# Editing a minibinder against the copper chaperone PCu(A)C

The target is the copper chaperone PCu(A)C from Bradyrhizobium.

Target sequence: MTNARVPASDQIGTDLPLVMTIRNDAAEADALLRVRCGFANFAVKHAVDRGEGAPAMREIKSIPIPENKTIELKHDGYHVMLLQTRQKLTDGEKFTCAVVFQKAGTKETEVQVTRTP

Starting binder sequence: SLRKMLRQLAKMDDEELREFLRDFKKASEKEEDPERRRREERNYKAFKKEEKKLLRRRRRERHRNQ

Here is the predicted structure of the unmutated complex.
């Protein structure tokens, strides 16, 4: 269960955060490698560096998913940004996206469009 | 912009590039707005050119390292 959601948007070609919760019940760490959503052209992964001043986002190759943990991917930590949406996203719509893990392989998840993710 | 999109492609490995182009083409075929469809067709051509350049360069780099 990922509880995946994106903000509603009436703009096409915009960038939107994908928020989700990932549970790794395995005794070994995994990594989120890619996200593929048909309603956006690209998906990138970020880490947030908390040095002096404002937090800085840094693009990363994979998101670590520790063993025996549940983590939430959102703007203030490791997170996914969907780039260049292909359509308007209306509150209440649902889409299926593929999430590719290093160990667990490709999983499909339902992503809900909501005004308040 | 096209330049930003090409930079994203450059970050992908060979398999990821192939998957991306396949998915992009499928999505563009479902596009109902004629103007957007034409733009996506132009973008796809640019993406295929970029894929060809990247794969060629990576093949040369593998040979140089042997």
């Amino acid at each position: 269960m990922t509880n995946a959601r994106v903000p509603a948007s009436d703009q096409i070609g915009t960038d939107l955060p994908l928020v989700m919760t990932i549970r790794n019940d395995a005794a070994e760490a995994d990594a989120l490698l890619r996200v593929r959503c048909g309603f956006a052209n690209f998906a990138v992964k970020h880490a947030v560096d908390r040095g002096e001043g404002a937090p800085a986002m840094r693009e990363i190759k994979s998101i670590p998913i520790p063993e025996n943990k549940t983590i939430e991917l959102k703007h203030d930590g490791y997170h996914v940004m969907l780039l260049q949406t292909r359509q308007k996203l209306t509150d209440g719509e649902k889409f299926t996206c593929a999430v590719v893990f290093q160990k667990a392989g490709t999983k499909e998840t339902e992503v809900q469009v909501t005004r308040t993710p | 912009s096209l330049r930003k999109m090409l930079r994203q492609l450059a970050k992908m490995d060979d398999e990821e590039l192939r998957e991306f182009l396949r998915d992009f083409k499928k999505a563009s075929e479902k596009e109902e707005d004629p103007e957007r469809r034409r733009r996506e067709e132009r973008n796809y051509k640019a993406f295929k050119k970029e894929e060809k350049k990247l794969l060629r360069r990576r093949r040369r780099e593998r040979h140089r390292n042997q």

All structures and binding effects described here are computed predictions, not measurements.

## Trial 1

With Leu9 to Val and Glu41 to Lys in the binder, interaction with the target is predicted to be favoured. Leu9, in helix 1, packs against the target's Phe42, which the shorter valine only grazes. Position 41, in helix 3, has no steady contact either way, and binder Lys11 stops packing against target Glu59. These contacts do not explain the gain. Both edits are carried forward.

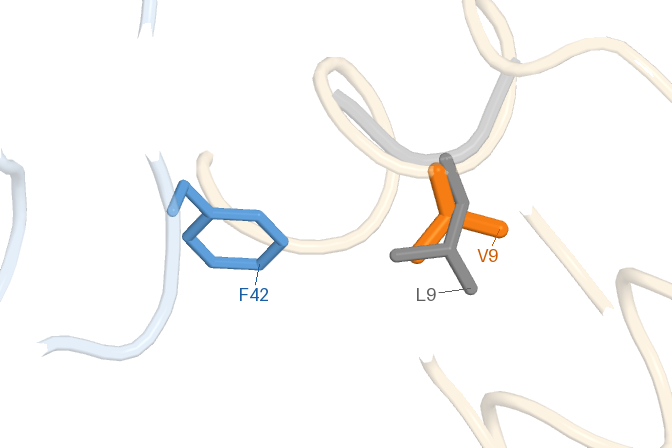
Leu9 to Val beside target Phe42, with the old side chain gray, the new one orange and target residues blue. In every panel, a dashed line is a polar contact in that particular model; a bond that most other predictions lack is treated as absent in the text.

## Trial 2

The Phe24 to Leu variant shows far poorer predicted binding than the best design so far. Phe24, in helix 2, lies against the target's Asn41, and with leucine the complex cannot be modelled confidently. Leucine is still hydrophobic, so the flat ring is probably what is missed. Phe24 stays.

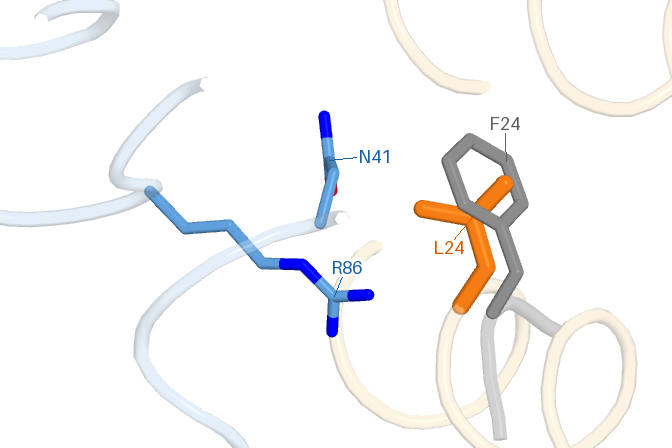
Phe24 to Leu, with target Asn41 and Arg86.

## Trial 3

With Met12 to Tyr and Glu19 to Lys, the binder's modelled hold is far weaker. Met12, in the first loop, rests on target Phe42, while Glu19, in helix 2, forms salt bridges with target Arg34 and Arg36. No reliable arrangement emerges for the variant. Lysine would plausibly repel those arginines, though the bulky tyrosine may contribute. Neither edit is kept.

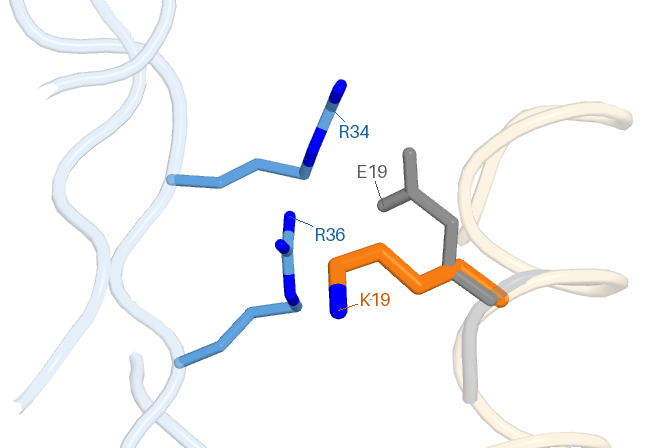
Glu19 to Lys near target Arg34 and Arg36, with the variant laid onto the earlier design's pose.

## Trial 4

When Phe24 to Asn and Ser28 to Glu are present, the binder's hold is expected to loosen. Asn24 only brushes the target's Asn41 and Arg86, and Glu28 loses the serine's faint contact with Arg86. Binder Val9 gains packing on target Phe42. Losing the ring may again be costly, although the edits cannot be separated. Both are dropped.

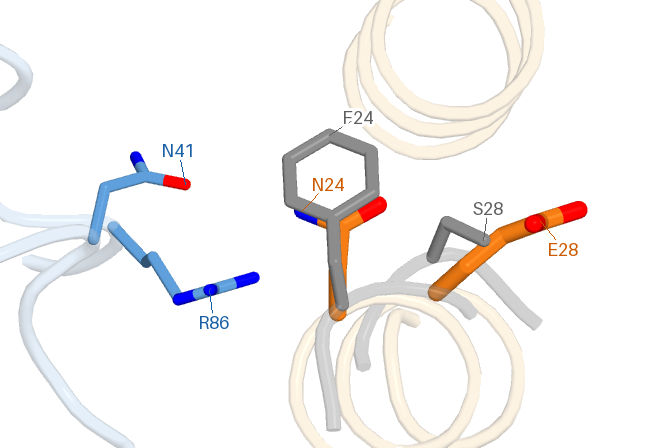
Phe24 to Asn and Ser28 to Glu, with target Asn41 and Arg86.

## Trial 5

The mutant with Asp23 to Val and Ala27 to Phe should, by prediction, bind much less avidly than the best design so far. In helix 2, Asp23 pairs with target Arg36 and Ala27 sits against target Arg86. The variant has no dependable placement, perhaps because valine removes a salt bridge or phenylalanine crowds a close approach. Both are discarded.

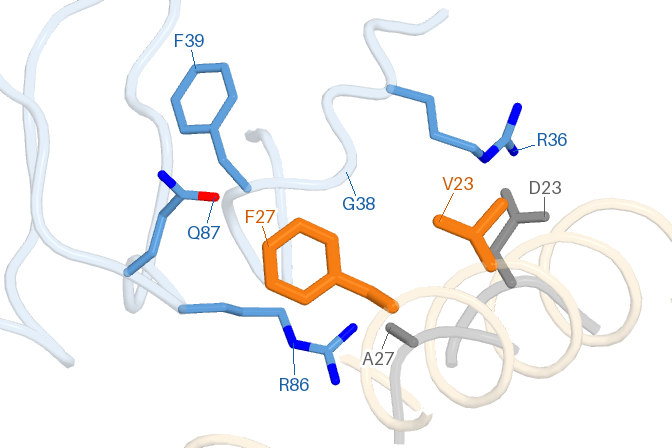
Asp23 to Val and Ala27 to Phe, with target Arg36, Gly38, Phe39, Arg86 and Gln87.

## Trial 6

With Asp23 to Glu, interaction is predicted to be disfavoured. The aspartate's salt bridge to target Arg36 gives way to a marginal contact. The charge is the same, so the extra methylene probably puts the carboxylate in the wrong place. Asp23 stays.

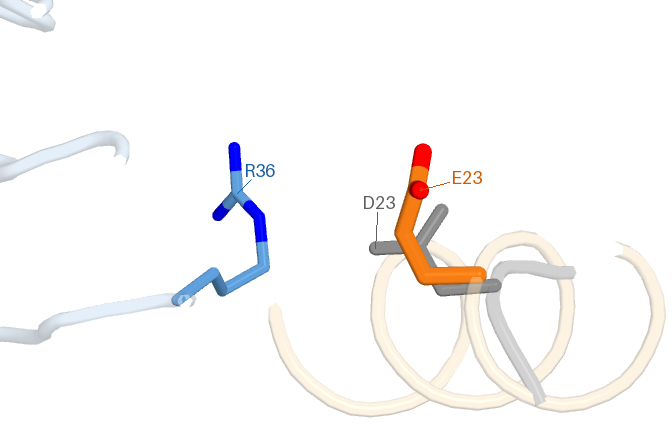
Asp23 to Glu beside target Arg36.

## Trial 7

The variant with Glu19 to Phe and Ala27 to Val shows much poorer computed binding. Phenylalanine cannot make Glu19's salt bridges to target Arg34 and Arg36, and valine adds branching where alanine meets target Arg86. Either could explain why no convincing complex is modelled. Neither is kept.

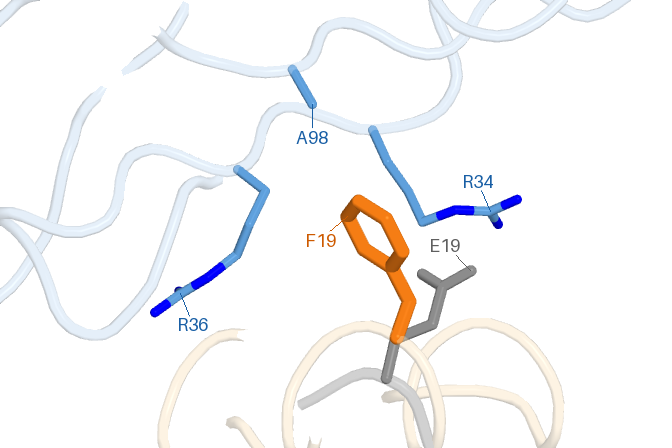
Glu19 to Phe, with target Arg34, Arg36 and Ala98.

## Trial 8

With Gln8 to Arg and Ala27 to Gln, the predicted hold is weaker. Arg8, in helix 1, keeps the glutamine's packing on target Phe42, reaches Leu83 and pairs with Glu59, but binder Lys11 loses its own bridge to Glu59. Gln27 packs on target Gly38 as well as Arg86, and Arg86 gains packing from binder Phe24 and a hydrogen bond from Ser28. The richer contacts do not explain the decline. Both edits are dropped.

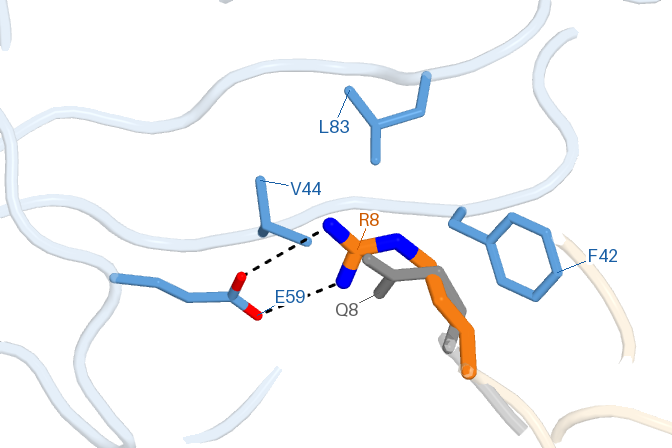
Gln8 to Arg, with target Phe42, Val44, Glu59 and Leu83.

## Trial 9

Given Gln8 to Ala and Phe20 to Asp, the binder's hold is expected to loosen sharply. Ala8 leaves target Phe42 and only skims Val44, Glu59 and Leu83. Asp20, in helix 2, still meets Phe42, but a carboxylate is probably a poor substitute for a ring against an aromatic surface. Binder Val9 and Leu21 gain packing on Phe42, and Lys11 on Glu59, without making up the loss. Neither edit is kept.

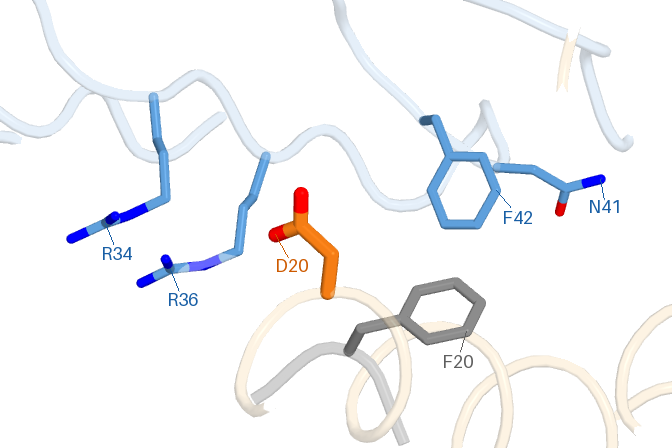
Phe20 to Asp, with target Arg34, Arg36, Asn41 and Phe42.

## Trial 10

The mutant with Glu16 to Met and Ala27 to Val is predicted to bind far less avidly. Glu16, early in helix 2, packs on target Arg34, and Ala27 on target Arg86. The variant cannot be placed with confidence. Valine at 27 is again a suspect, but so is removing an acid beside an arginine. Both are discarded.

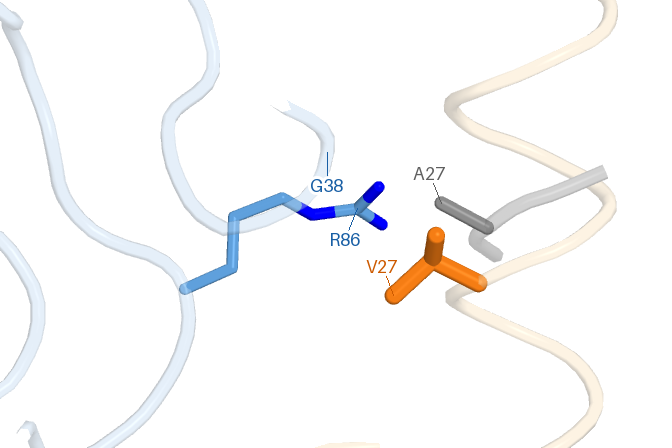
Ala27 to Val, with target Gly38 and Arg86.

## Trial 11

With Phe24 to Tyr, interaction is predicted to be favoured. Tyrosine packs on target Asn41 just as phenylalanine does. It preserves the ring that leucine and asparagine lack, and its hydroxyl may suit these polar surroundings, though no new hydrogen bond appears to account for the gain. Tyr24 joins the best design so far.

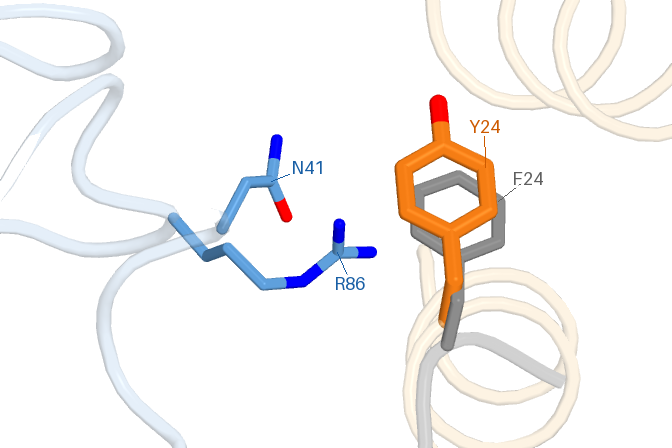
Phe24 to Tyr, with target Asn41 and Arg86.

## Trial 12

The Asp13 to Val variant shows far poorer modelled binding. Asp13, in the first loop, lightly touches target Arg34. Val13 instead packs on target Asn41 and Phe42, with the binder docked differently. An exposed hydrophobic group may be encouraging a less favourable arrangement. Asp13 stays.

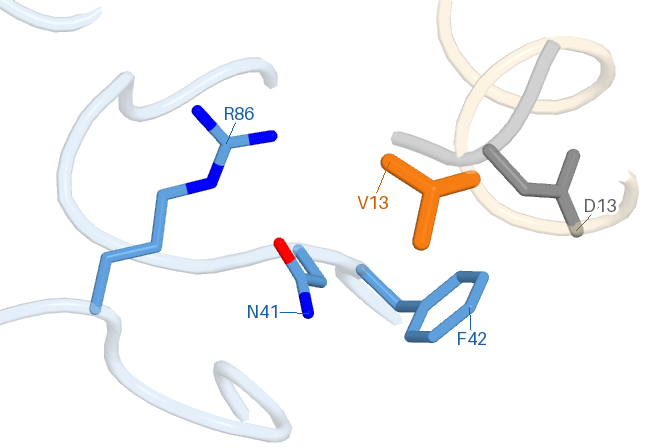
Asp13 to Val, with target Asn41, Phe42 and Arg86 and the old binder laid onto the new pose.

## Trial 13

With Glu15 to Tyr and Glu16 to Arg, the computed hold is much weaker. Both glutamates lie near target Arg34, Glu15 grazing it and Glu16 packing against it. The variant finds no trustworthy position, plausibly because the pair removes negative charge and sets arginine against arginine. Neither edit is kept.

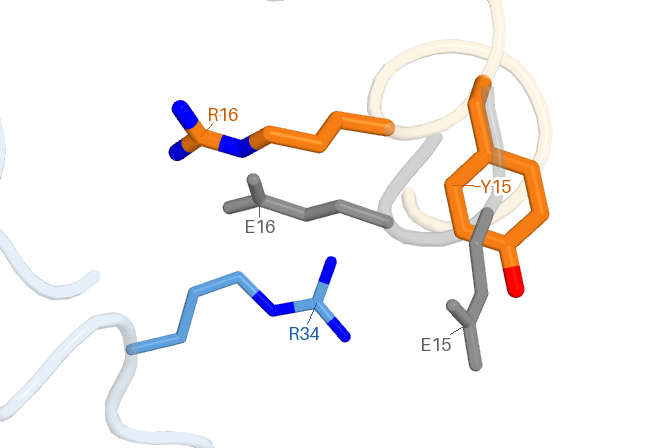
Glu15 to Tyr and Glu16 to Arg, with target Arg34.

## Trial 14

When Phe20 to Trp and Glu40 to Asp are present, the binder's hold is expected to tighten. Trp20 retains the packing on target Phe42 and adds a hydrogen bond to the backbone of target Asn41. Asp40, in helix 3, preserves the glutamate's salt bridge to target Arg86. Binder Tyr24 eases away from Asn41, and Ala27 loses a backbone hydrogen bond to Arg86. An indole offers both a ring and a hydrogen-bond donor, which may explain the gain, though neither edit is tested alone. Both are carried forward.

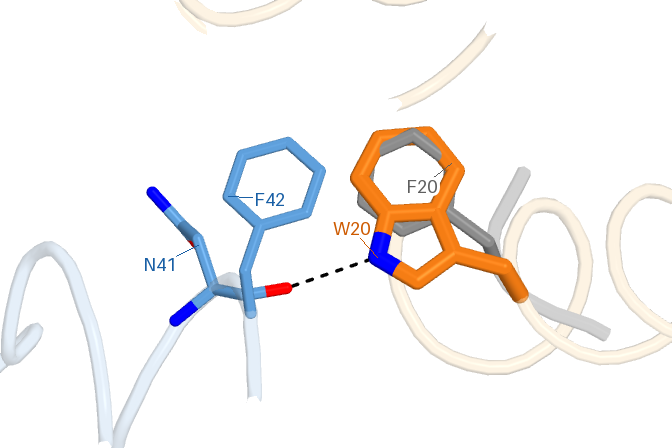
Phe20 to Trp, with target Asn41 and Phe42.

## Trial 15

The mutant with Tyr24 to Trp and Ser28 to Pro should bind far less avidly, according to the prediction. Tyr24 now only brushes target Asn41 and Arg86, and Ser28 skims Arg86. The variant yields no reliable complex. Proline may distort helix 2, or tryptophan may be too large here. Both are dropped.

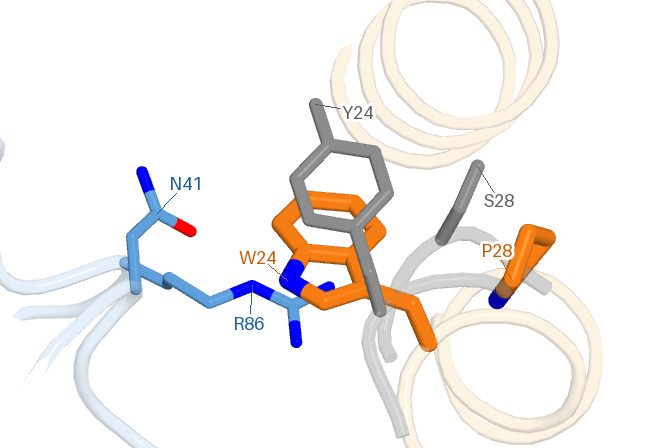
Tyr24 to Trp and Ser28 to Pro, with target Asn41 and Arg86.

## Trial 16

With Lys11 to Leu and Glu31 to Arg, interaction is predicted to be strongly disfavoured. In the best design so far, Lys11 pairs with target Glu59, and Glu31, in the second loop, with target Arg86. Neither replacement can keep its salt bridge, and Arg31 would bring a like charge to Arg86, which may be why the binder's placement becomes uncertain. Neither edit is kept.

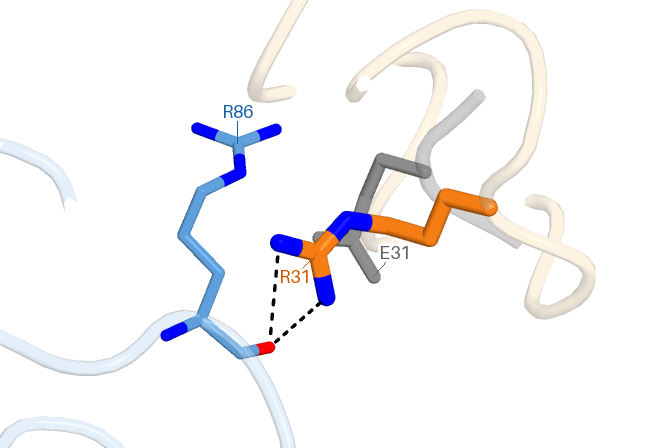
Glu31 to Arg, with target Arg86.

## Trial 17

The variant with Arg22 to Lys and Glu31 to Lys shows much poorer predicted binding. Arg22, in helix 2, sits near the like-charged target Arg36, whereas Lys22 has no steady contact. Lys31 trades the bridge to target Arg86 for a hydrogen bond to Gln87, and binder Ala27 also leaves Arg86. Binder Gln8, Val9 and Asp23 gain packing on target Leu83, Phe42 and Arg36, respectively. Disengaging from Arg86 seems the likeliest cost. Both edits are discarded.

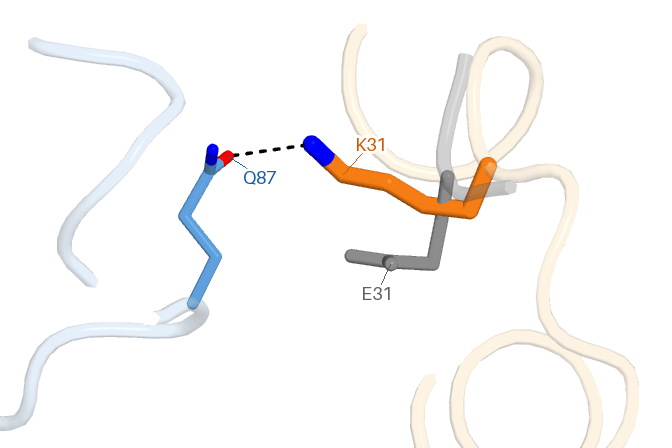
Glu31 to Lys, with target Gln87 and the old binder laid onto the new pose.

## Trial 18

With Glu29 to Lys and Glu32 to Lys, the modelled hold is essentially unchanged. Neither position, in helix 2 and the following loop, touches the target steadily before or after. Charge reversal seems tolerated here because these side chains have no partner to lose. The edits are not carried forward.

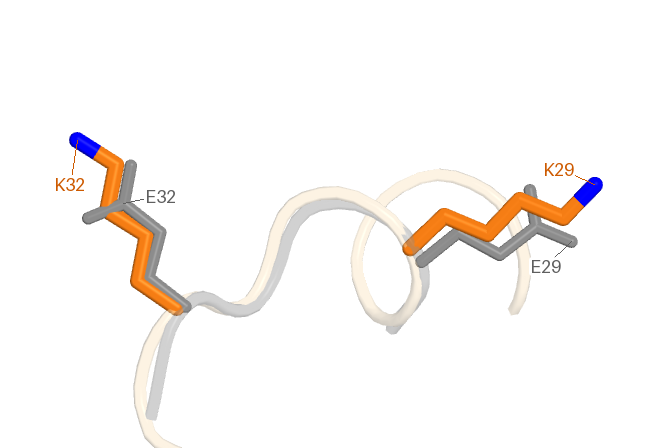
Glu29 to Lys and Glu32 to Lys, with no target residue close enough to be drawn.

## The final design

The best design overall comes from trial 14 and carries Val9, Trp20, Tyr24, Asp40 and Lys41. It is predicted to bind far better than the starting design, with a confidently modelled interface.

Final binder sequence: SLRKMLRQVAKMDDEELREWLRDYKKASEKEEDPERRRRDKRNYKAFKKEEKKLLRRRRRERHRNQ

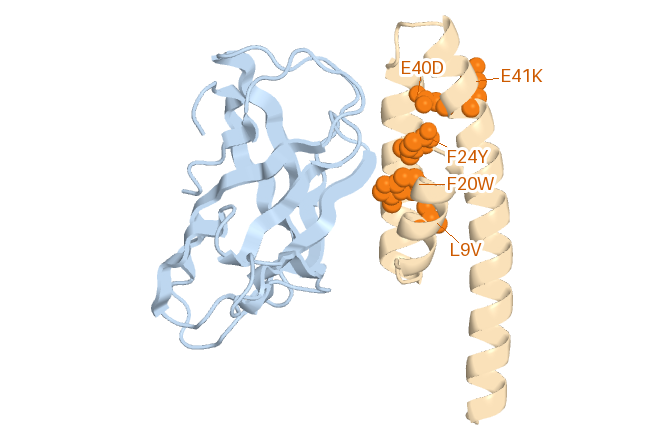
The whole final complex, with the target pale blue, the binder pale orange and side chains that differ from the start as orange spheres.

## What this target wants

The predictions favour covering the target's Phe42 with binder Met5, Gln8, Met12 and an aromatic residue at 20, where tryptophan can also hydrogen-bond to the backbone of target Asn41. At binder position 24, tyrosine is preferred to phenylalanine, and both to leucine.

Around this patch, they favour complementary charges: binder Glu16 and Glu19 at target Arg34, Glu19 and Asp23 at Arg36, Glu31 and Asp40 at Arg86, and Lys11 at Glu59. Length matters too, since glutamate does not substitute for Asp23. Position 27 seems best left small, although its larger replacements are only tested alongside other edits.

The predictions argue against swapping the arginine-facing acids for basic or hydrophobic residues, against valine at 13, and probably against proline in helix 2. Extra contacts alone do not ensure better predicted binding.